# Designing a minibinder against an 8-oxo-dGTP diphosphatase

A tryptophan sits on an accessible β-strand of this 8-oxo-dGTP diphosphatase from Micrococcales, with a phenylalanine next in the chain and a second tryptophan nearby. That aromatic patch and the loops and helix around it were the site for a 73-residue minibinder. All structures and binding effects described here came from computation, not measurement.

Target sequence: MLVRAGCVILVHRSPSRARYPNFWDFPGGHLEPGERGGQALVRELREELNVQITAPAGQAILTRQNAEMFQEVWLVEKFDGDSVNAAPDEHNATGWFGLEEAISLNLADSNYTALFTQFLA

Starting binder: NPRRRALVIRVRLKARGRKPVDFTNQVPLDERGEADEAVRQRVLAELRQHVADQMRRMGLGPSEVDVEIRETV

Predicted structure:
Amino acid sequence: MLVRAGCVILVHRSPSRARYPNFWDFPGGHLEPGERGGQALVRELREELNVQITAPAGQAILTRQNAEMFQEVWLVEKFDGDSVNAAPDEHNATGWFGLEEAISLNLADSNYTALFTQFLA
Amino acid sequence: NPRRRALVIRVRLKARGRKPVDFTNQVPLDERGEADEAVRQRVLAELRQHVADQMRRMGLGPSEVDVEIRETV
């Protein structure tokens, strides 16, 4: 979750995606072998948005796990570069949203609204 | 990828009493530093559709908003 000036950046999943087409989601993706969550985040943000970050320390702001899936969401408040859609095969836009606008979106996970309320207010 | 340059298109939706909402994409540049016009128009149309969807979510008509488009290399 990249935050600046009370706004969050989100990516719009392309209509052609097999999973969650036409949803707004956090930038990110799957871990690679030997990668930890912070390392994956650094790589994914470069690949998807062309931004540079230091791997976050501490705890993820959201952790979700079941028998088939493990998900972490991290807060990032400092980053270098201008965010662009660097993954046009996966996303057809990036957007910056304030709290009210972010919670109104067609979100890939309804649990994101609690994060927006906590970190964008 | 240090030789890859893109035309960045930002469409900003402004409404009174609200934070601006930005929608952004990019168009690849060719070896001459130029964007394919058909691709540019498709990207712009997609961004304009995102703005229209956002206006509907906010309950705003065209007279209640200002839409700003910027293109940068």
């Amino acid at each position: 979750m990249l935050v600046r000036a009370g706004c969050v950046i989100l990516v719009h999943r392309s209509p052609s995606r097999a999973r969650y087409p036409n949803f707004w989601d956090f930038p990110g993706g799957h871990l690679e072998p030997g990668e930890r969550g912070g390392q994956a985040l650094v790589r994914e943000l470069r690949e998807e948005l062309n931004v540079q970050i230091t791997a976050p320390a501490g705890q993820a702001i959201l952790t979700r796990q079941n028998a088939e899936m493990f998900q972490e969401v991290w807060l990032v408040e400092k980053f270098d570069g201008d965010s662009v859609n660097a993954a046009p095969d996966e996303h057809n836009a990036t957007g910056w949203f304030g709290l009210e606008e972010a919670i109104s979106l067609n979100l890939a996970d309804s649990n994101y609204t609690a994060l927006f309320t906590q970190f964008l207010a | 990828n240090p030789r890859r340059r893109a035309l960045v298109i930002r469409v900003r939706l402004k409404a009174r009493g609200r934070k601006p909402v930005d929608f952004t994409n990019q168009v690849p540049l060719d070896e001459r530093g130029e964007a394919d016009e058909a691709v540019r128009q498709r990207v712009l149309a997609e961004l304009r559709q995102h703005v229209a969807d956002q206006m509907r979510r906010m309950g705003l008509g065209p007279s209640e908003v200002d839409v700003e488009i910027r293109e940068t290399v």

In the starting model, the binder's second strand paired backbone to backbone with target T94 and W96, while its first helix lay across target H12, W24, S104 and L105. Each variant was built on the best design so far, called the baseline, and compared with it. All substitutions were in the binder.

1. The first variant combined F23L, N25L, Q26N and R57V. Binder F23 had packed against target W24 and F97, N25 had hydrogen-bonded to target N85 and N92, Q26 had contacted target V84 and N85, and R57 had rested on target S104 and L105. The set was predicted to be damaging and was dropped. No reliable binding pose emerged, so the loss could not be traced to any one substitution.

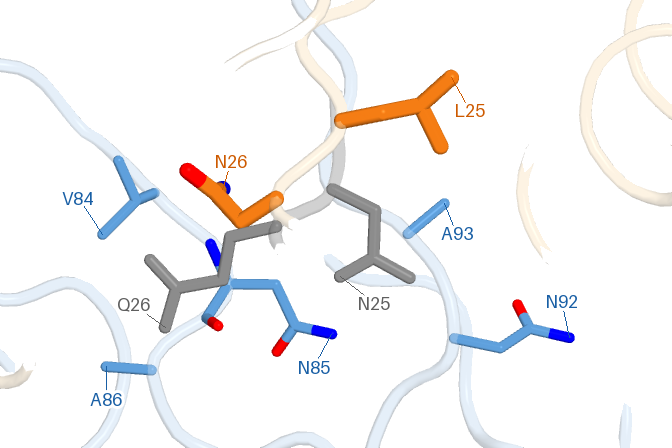
Q26N and N25L laid onto the earlier pose near target V84, N85 and N92, with old side chains in gray, new ones in orange and target residues in blue. Each close-up shows one of several predicted models, with close polar atoms joined by dashes; only those that persist from model to model count as bonds in the text.

2. Next came R18N, Q26Y, H50Y and Q54N. Binder R18 had formed a salt bridge with target E101, Q26 had lain against target V84 and N85, and Q54 had only grazed the region around target S104. Binder H50 had packed on target H12, W24 and A93 and hydrogen-bonded to N92. The prediction was severely damaging, and the baseline stood. The model could not place this variant with confidence. Removing the salt bridge may have contributed, but that was never tested separately.

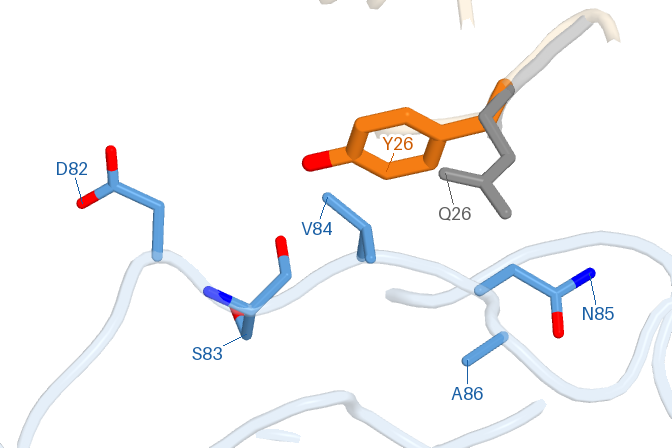
Q26Y laid onto the earlier pose, beside target S83, V84 and N85.

3. T24S removed a methyl group from the binder's pairing strand, where threonine had bonded to target T94 through the backbone alone. This small change was predicted to be strongly advantageous and became the baseline. Serine kept the backbone pairing and added a further hydrogen bond to T94. Without threonine's branch, the hydroxyl was probably freer to turn toward its partner.

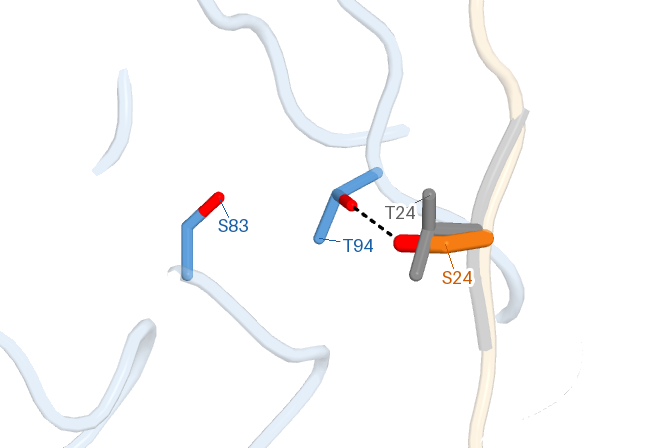
T24S with target S83 and T94.

4. V8A, K19W, P20L and R57K arrived together. Binder V8 had packed on target V84, K19 had bonded to the backbone of target A5 and G6, P20 had brushed target W96, and R57 had covered target S104 and L105. They were predicted to be very damaging and were discarded. A8 and W19 made no lasting contact, and packing on target W96 and A93 disappeared elsewhere. L20 reached target E101 and both K57 and binder Q54 bonded to target S104, but these gains apparently could not offset the losses.

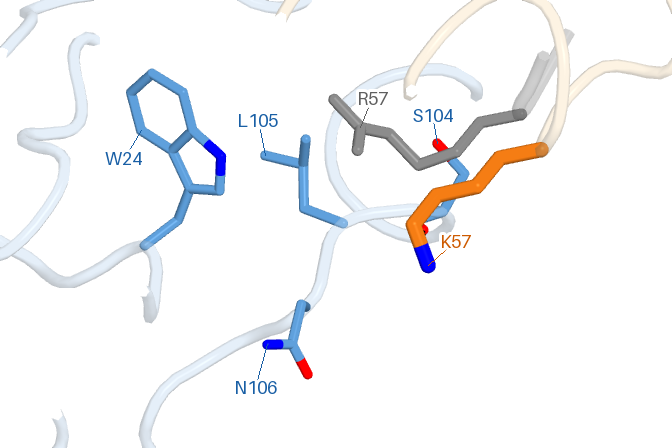
R57K with target W24, S104 and L105.

5. This variant joined V8I, Q26Y and H50M with the reversion S24T. Binder V8 and Q26 had both touched target V84, S24 had bonded to target T94, and H50 had sat among target H12, W24, N92 and A93. The combination was predicted to be heavily damaging, leaving the baseline unchanged. It gave no trustworthy pose. Undoing the serine was a likely contributor, given variant 3, though the other substitutions may also have hurt.

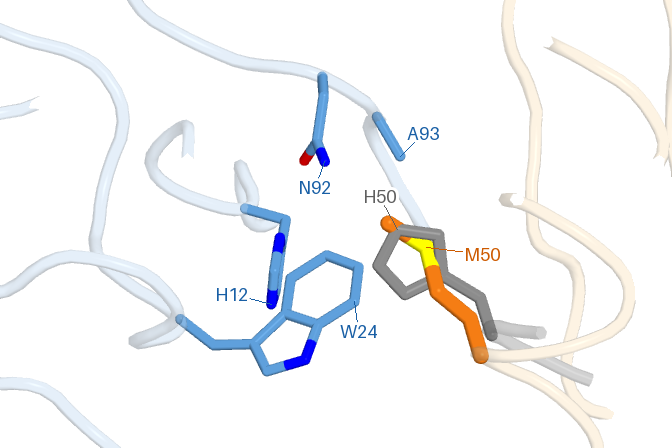
H50M with target H12, W24, N92 and A93.

6. F23W enlarged the binder ring that packed against target W24 and F97. It was predicted to be damaging and was not kept. Tryptophan touched the same aromatic residues, but binder H50 lost its packing on target A93. The larger ring may have nudged the neighboring helix out of position.

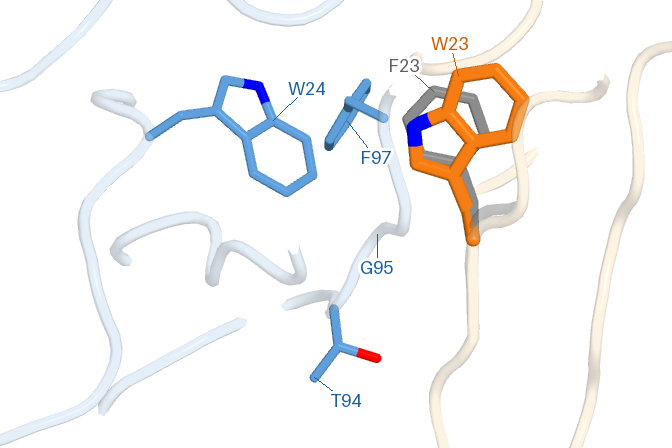
F23W with target W24, T94, G95 and F97.

7. E46A shortened a binder helix residue that had only skimmed target N92. The predicted effect was damaging, so glutamate stayed. Alanine made no persistent contact, and binder H50 again slipped off target A93. A longer side chain here may have helped seat the helix, although so faint an original contact was an incomplete explanation.

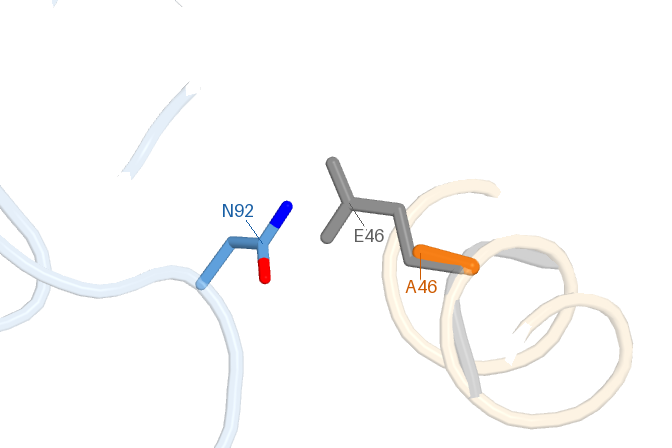
E46A with target N92.

8. Q26T replaced a binder glutamine that had packed on target V84 and N85 and bonded to the N85 backbone. Predicted to be advantageous, it was carried into the baseline. Threonine kept the hydrogen bond but gave up the packing, so the contacts did not explain the gain. Its preference for β-strands may have steadied this stretch of the binder.

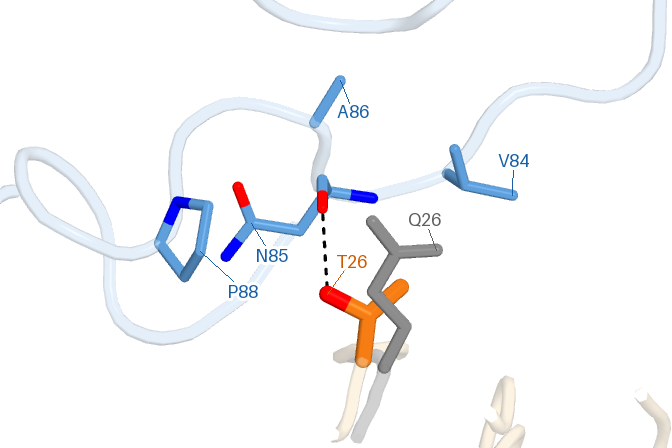
Q26T with target V84, N85, A86 and P88.

9. K19Q removed the charge from a binder loop residue that had bonded to the backbone of target A5. The substitution was predicted to be tolerated, with no real gain, and lysine was retained. Glutamine packed on target C7 instead, suggesting that one peripheral contact could stand in for another.

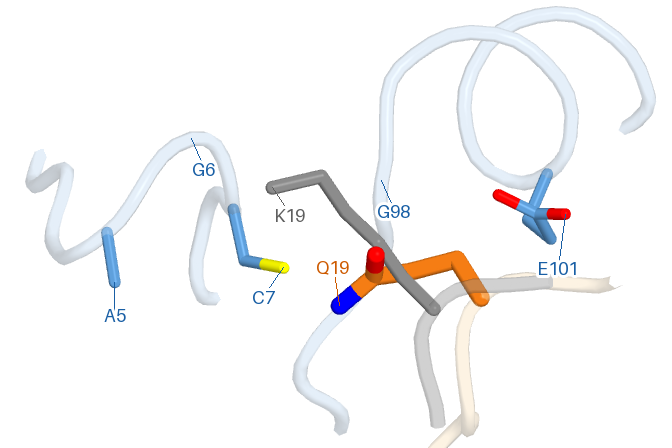
K19Q with target A5, G6, C7, G98 and E101.

10. D22L put a hydrophobic residue where the binder's aspartate had paired with the backbone of target W96 and packed against that residue. The prediction was neutral, and the baseline stayed as it was. Leucine preserved both interactions, so the negative charge seemed dispensable.

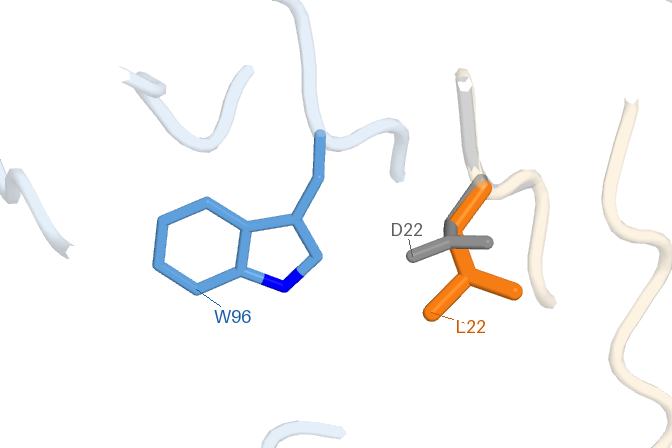
D22L with target W96.

11. M58L changed a binder helix residue that had leaned on target E101. It was predicted to be tolerated and was not adopted at this point. Leucine packed in the same place, while binder Q54 gained hydrogen bonds to target S104 and the E101 backbone. Those extra bonds brought no clear benefit.

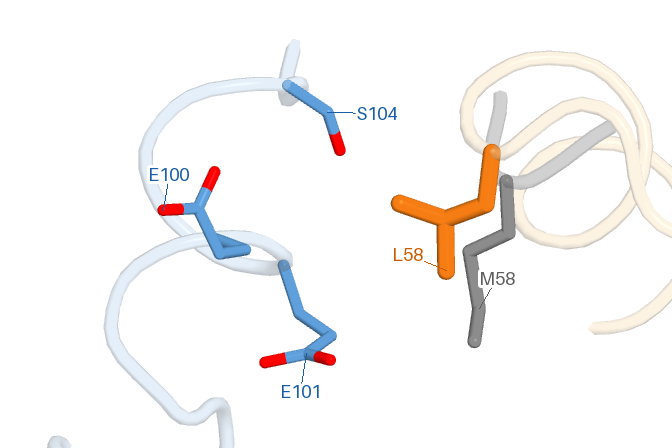
M58L with target E100, E101 and S104.

12. F23L and M58L were tried with V39E and P62E. Binder F23 had packed on target W24 and F97 and M58 on target E101, whereas V39 and P62 had no regular contact with the target. Together they were predicted to be advantageous, and all four entered the baseline. Both leucines kept their predecessors' partners, and the glutamates stayed off the interface. Binder K19 gained packing on target G6 and G98, and Q54 bonded to the target E101 backbone. M58L alone had been neutral, but the credit could not be assigned further. The result also suggested that F23L had not been enough by itself to spoil variant 1.

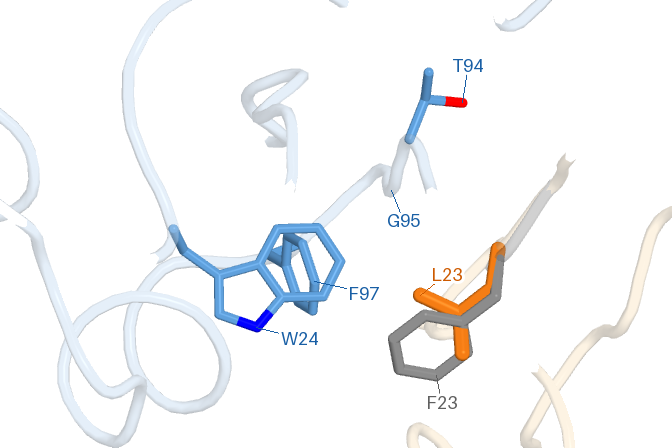
F23L with target W24, T94, G95 and F97.

13. D22G stripped away the binder side chain that had lain against target W96. This was predicted to be damaging, and aspartate remained. The backbone pairing survived, but the packing did not. Since leucine had been tolerated, the position probably needed a side chain to cover the tryptophan, and glycine's flexibility may also have loosened the strand.

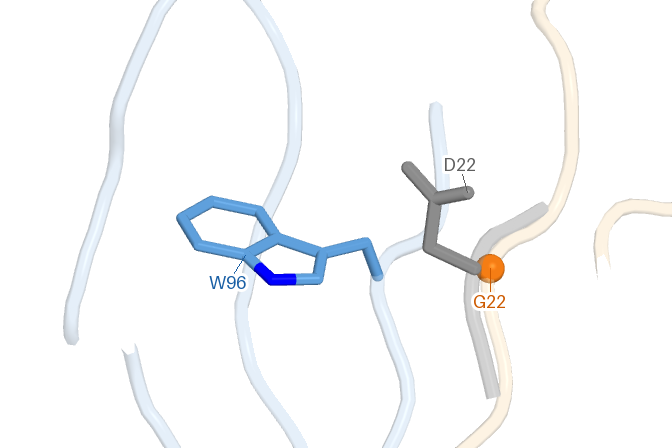
D22G with target W96.

14. N1D, R10T, L23S and E46K formed the next variant. Binder N1 had been clear of the target, R10 had bonded to the target S83 backbone, and L23 had packed on target W24 and F97. Binder E46 by now both packed on and bonded to target N92. The group was predicted to be highly damaging and was set aside. No dependable pose was found. A small polar serine would be a poor match for the aromatic patch, but the other substitutions could share the blame.

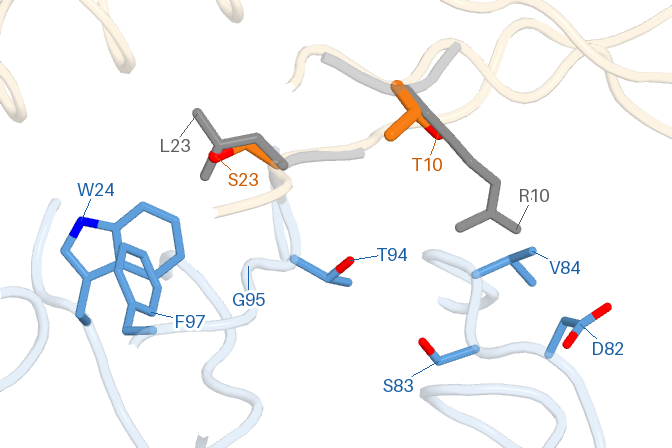
L23S and R10T laid onto the earlier pose, with target W24, S83, V84 and F97.

15. V21Y introduced a large ring where the binder's valine had packed on target F97 and E101. Even alone, it was predicted to be severely damaging, and valine was kept. Tyrosine touched F97 but no longer E101, and binder K19 lost its packing on target G6, C7 and G98. The ring was probably too bulky and displaced the adjacent loop.

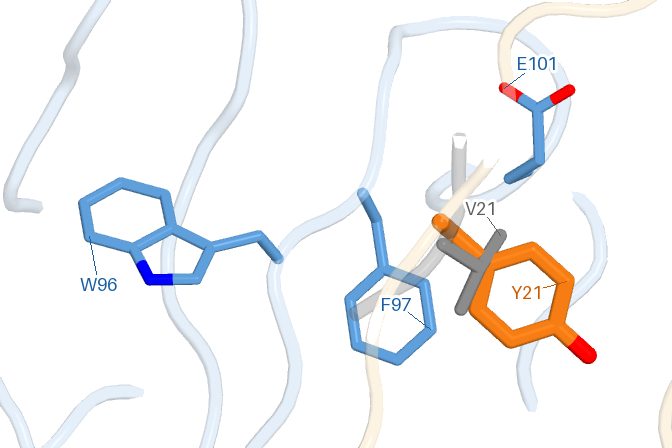
V21Y with target W96, F97 and E101.

16. E46L swapped out the binder glutamate that had bonded to and packed on target N92. The change was predicted to be tolerated and did not displace the baseline. Leucine lost the hydrogen bond but kept the packing, while binder R57 gained a bond to the target S104 backbone. Taken with the alanine result, this suggested that reach mattered more than charge.

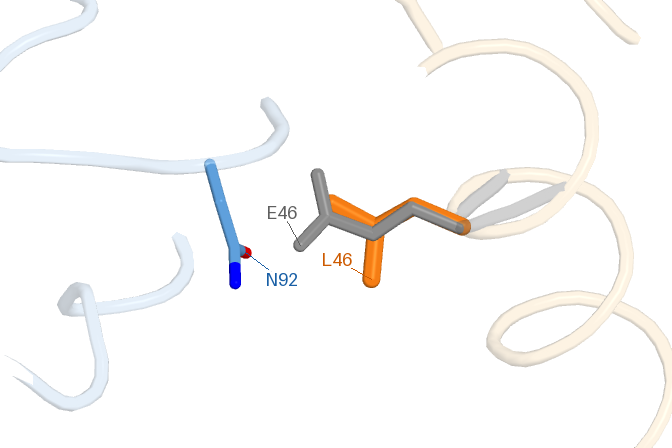
E46L with target N92.

17. L58N placed a polar residue where the binder's leucine had packed on target E101. The predicted effect was negligible, so leucine stayed. Asparagine bonded to target S104 and binder R57 to its backbone, while binder H50 lost its bond to target N92. With methionine, leucine and asparagine all faring similarly, this position appeared permissive.

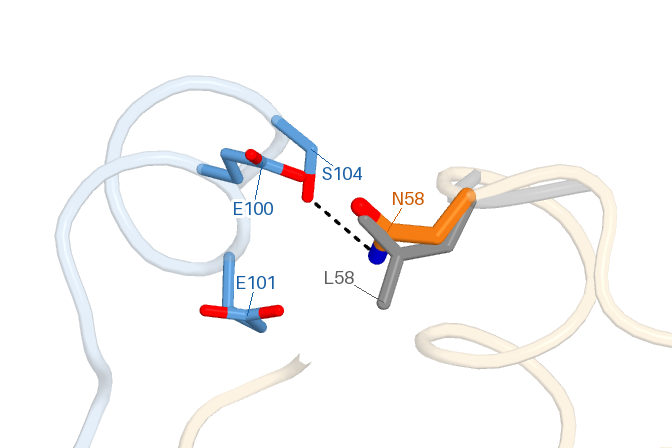
L58N with target E100, E101 and S104.

18. S24V replaced the binder serine that had bonded to target T94. It was predicted to be very damaging and was rejected. Only the backbone pairing with T94 remained, and binder R10 lost its bond to target S83, although binder T26 gained packing on target V84. Valine is branched like threonine and has no hydroxyl, so both comparisons pointed toward a small, unbranched hydrogen-bonding residue here.

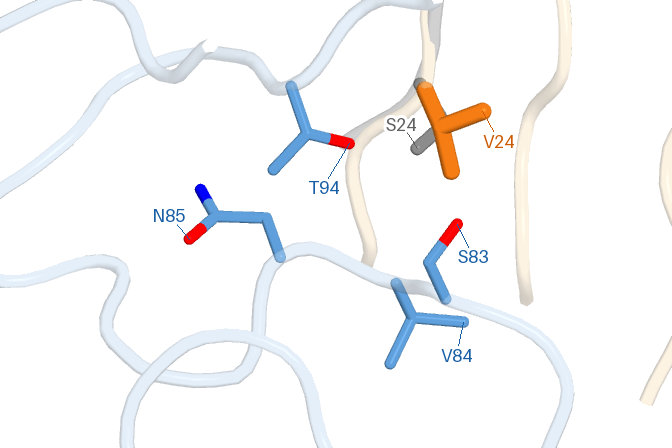
S24V with target S83, V84, N85 and T94.

19. N1M, K19T, N25G and H50Y were made together. Binder N1 had no stable contact, K19 had touched target A5, G6, C7 and G98, and N25 had bonded to target N85 and N92. Binder H50 had packed on target H12 and W24 and bonded to N92. Overall the variant was predicted to be damaging, and the baseline held. Y50 kept histidine's contacts and added a bond to target H12 and packing on A93. However, T19 retained only G98, G25 barely reached N92, and binder D22 stopped packing on target W96. These losses plausibly outweighed the gains, leaving tyrosine's own effect unknown.

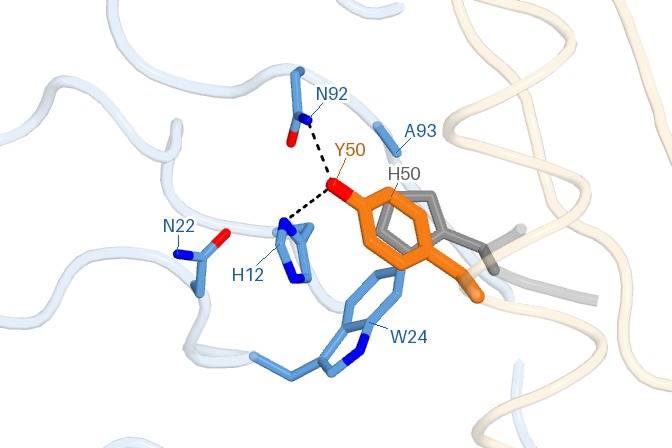
H50Y with target H12, W24, N92 and A93.

The best design overall was variant 12, which carried F23L, T24S, Q26T, V39E, M58L and P62E. It was predicted to be far better than the starting binder, with a confidently modelled interface.

Final binder: NPRRRALVIRVRLKARGRKPVDLSNTVPLDERGEADEAERQRVLAELRQHVADQMRRLGLGESEVDVEIRETV

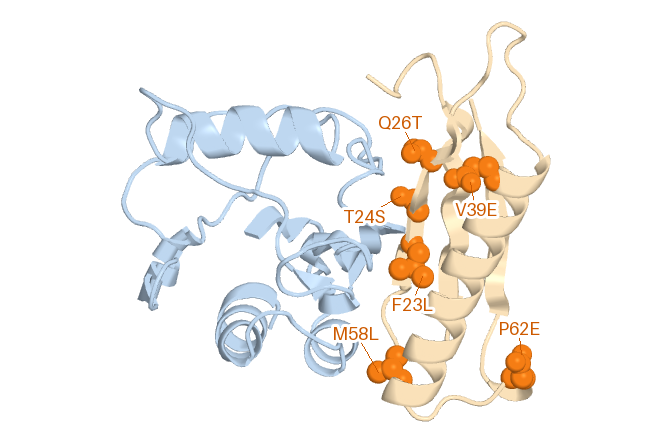
The final complex, with the target in pale blue, the binder in pale orange and side chains that differ from the start as orange spheres.

For this target, the predictions favored a binder strand paired with target T94 and W96 and carrying modestly sized side chains. The clearest preferences were serine at binder position 24, to hydrogen-bond with target T94, and compact valine at 21, against target F97 and E101. Position 23 suited leucine or phenylalanine against target W24 and F97, position 22 needed a side chain able to cover target W96, and threonine was preferred to glutamine at 26, beside target N85.

On the binder helix, position 46 favored a residue long enough to reach target N92, while 58 accepted polar or hydrophobic side chains. Binder V8, R10, R18, N25, H50, Q54 and R57 completed the modelled interface, but were changed only in groups, so their individual importance remained uncertain. The predictions argued against large rings such as tyrosine at 21 or tryptophan at 23, branched residues at 24, glycine at 22 and alanine at 46.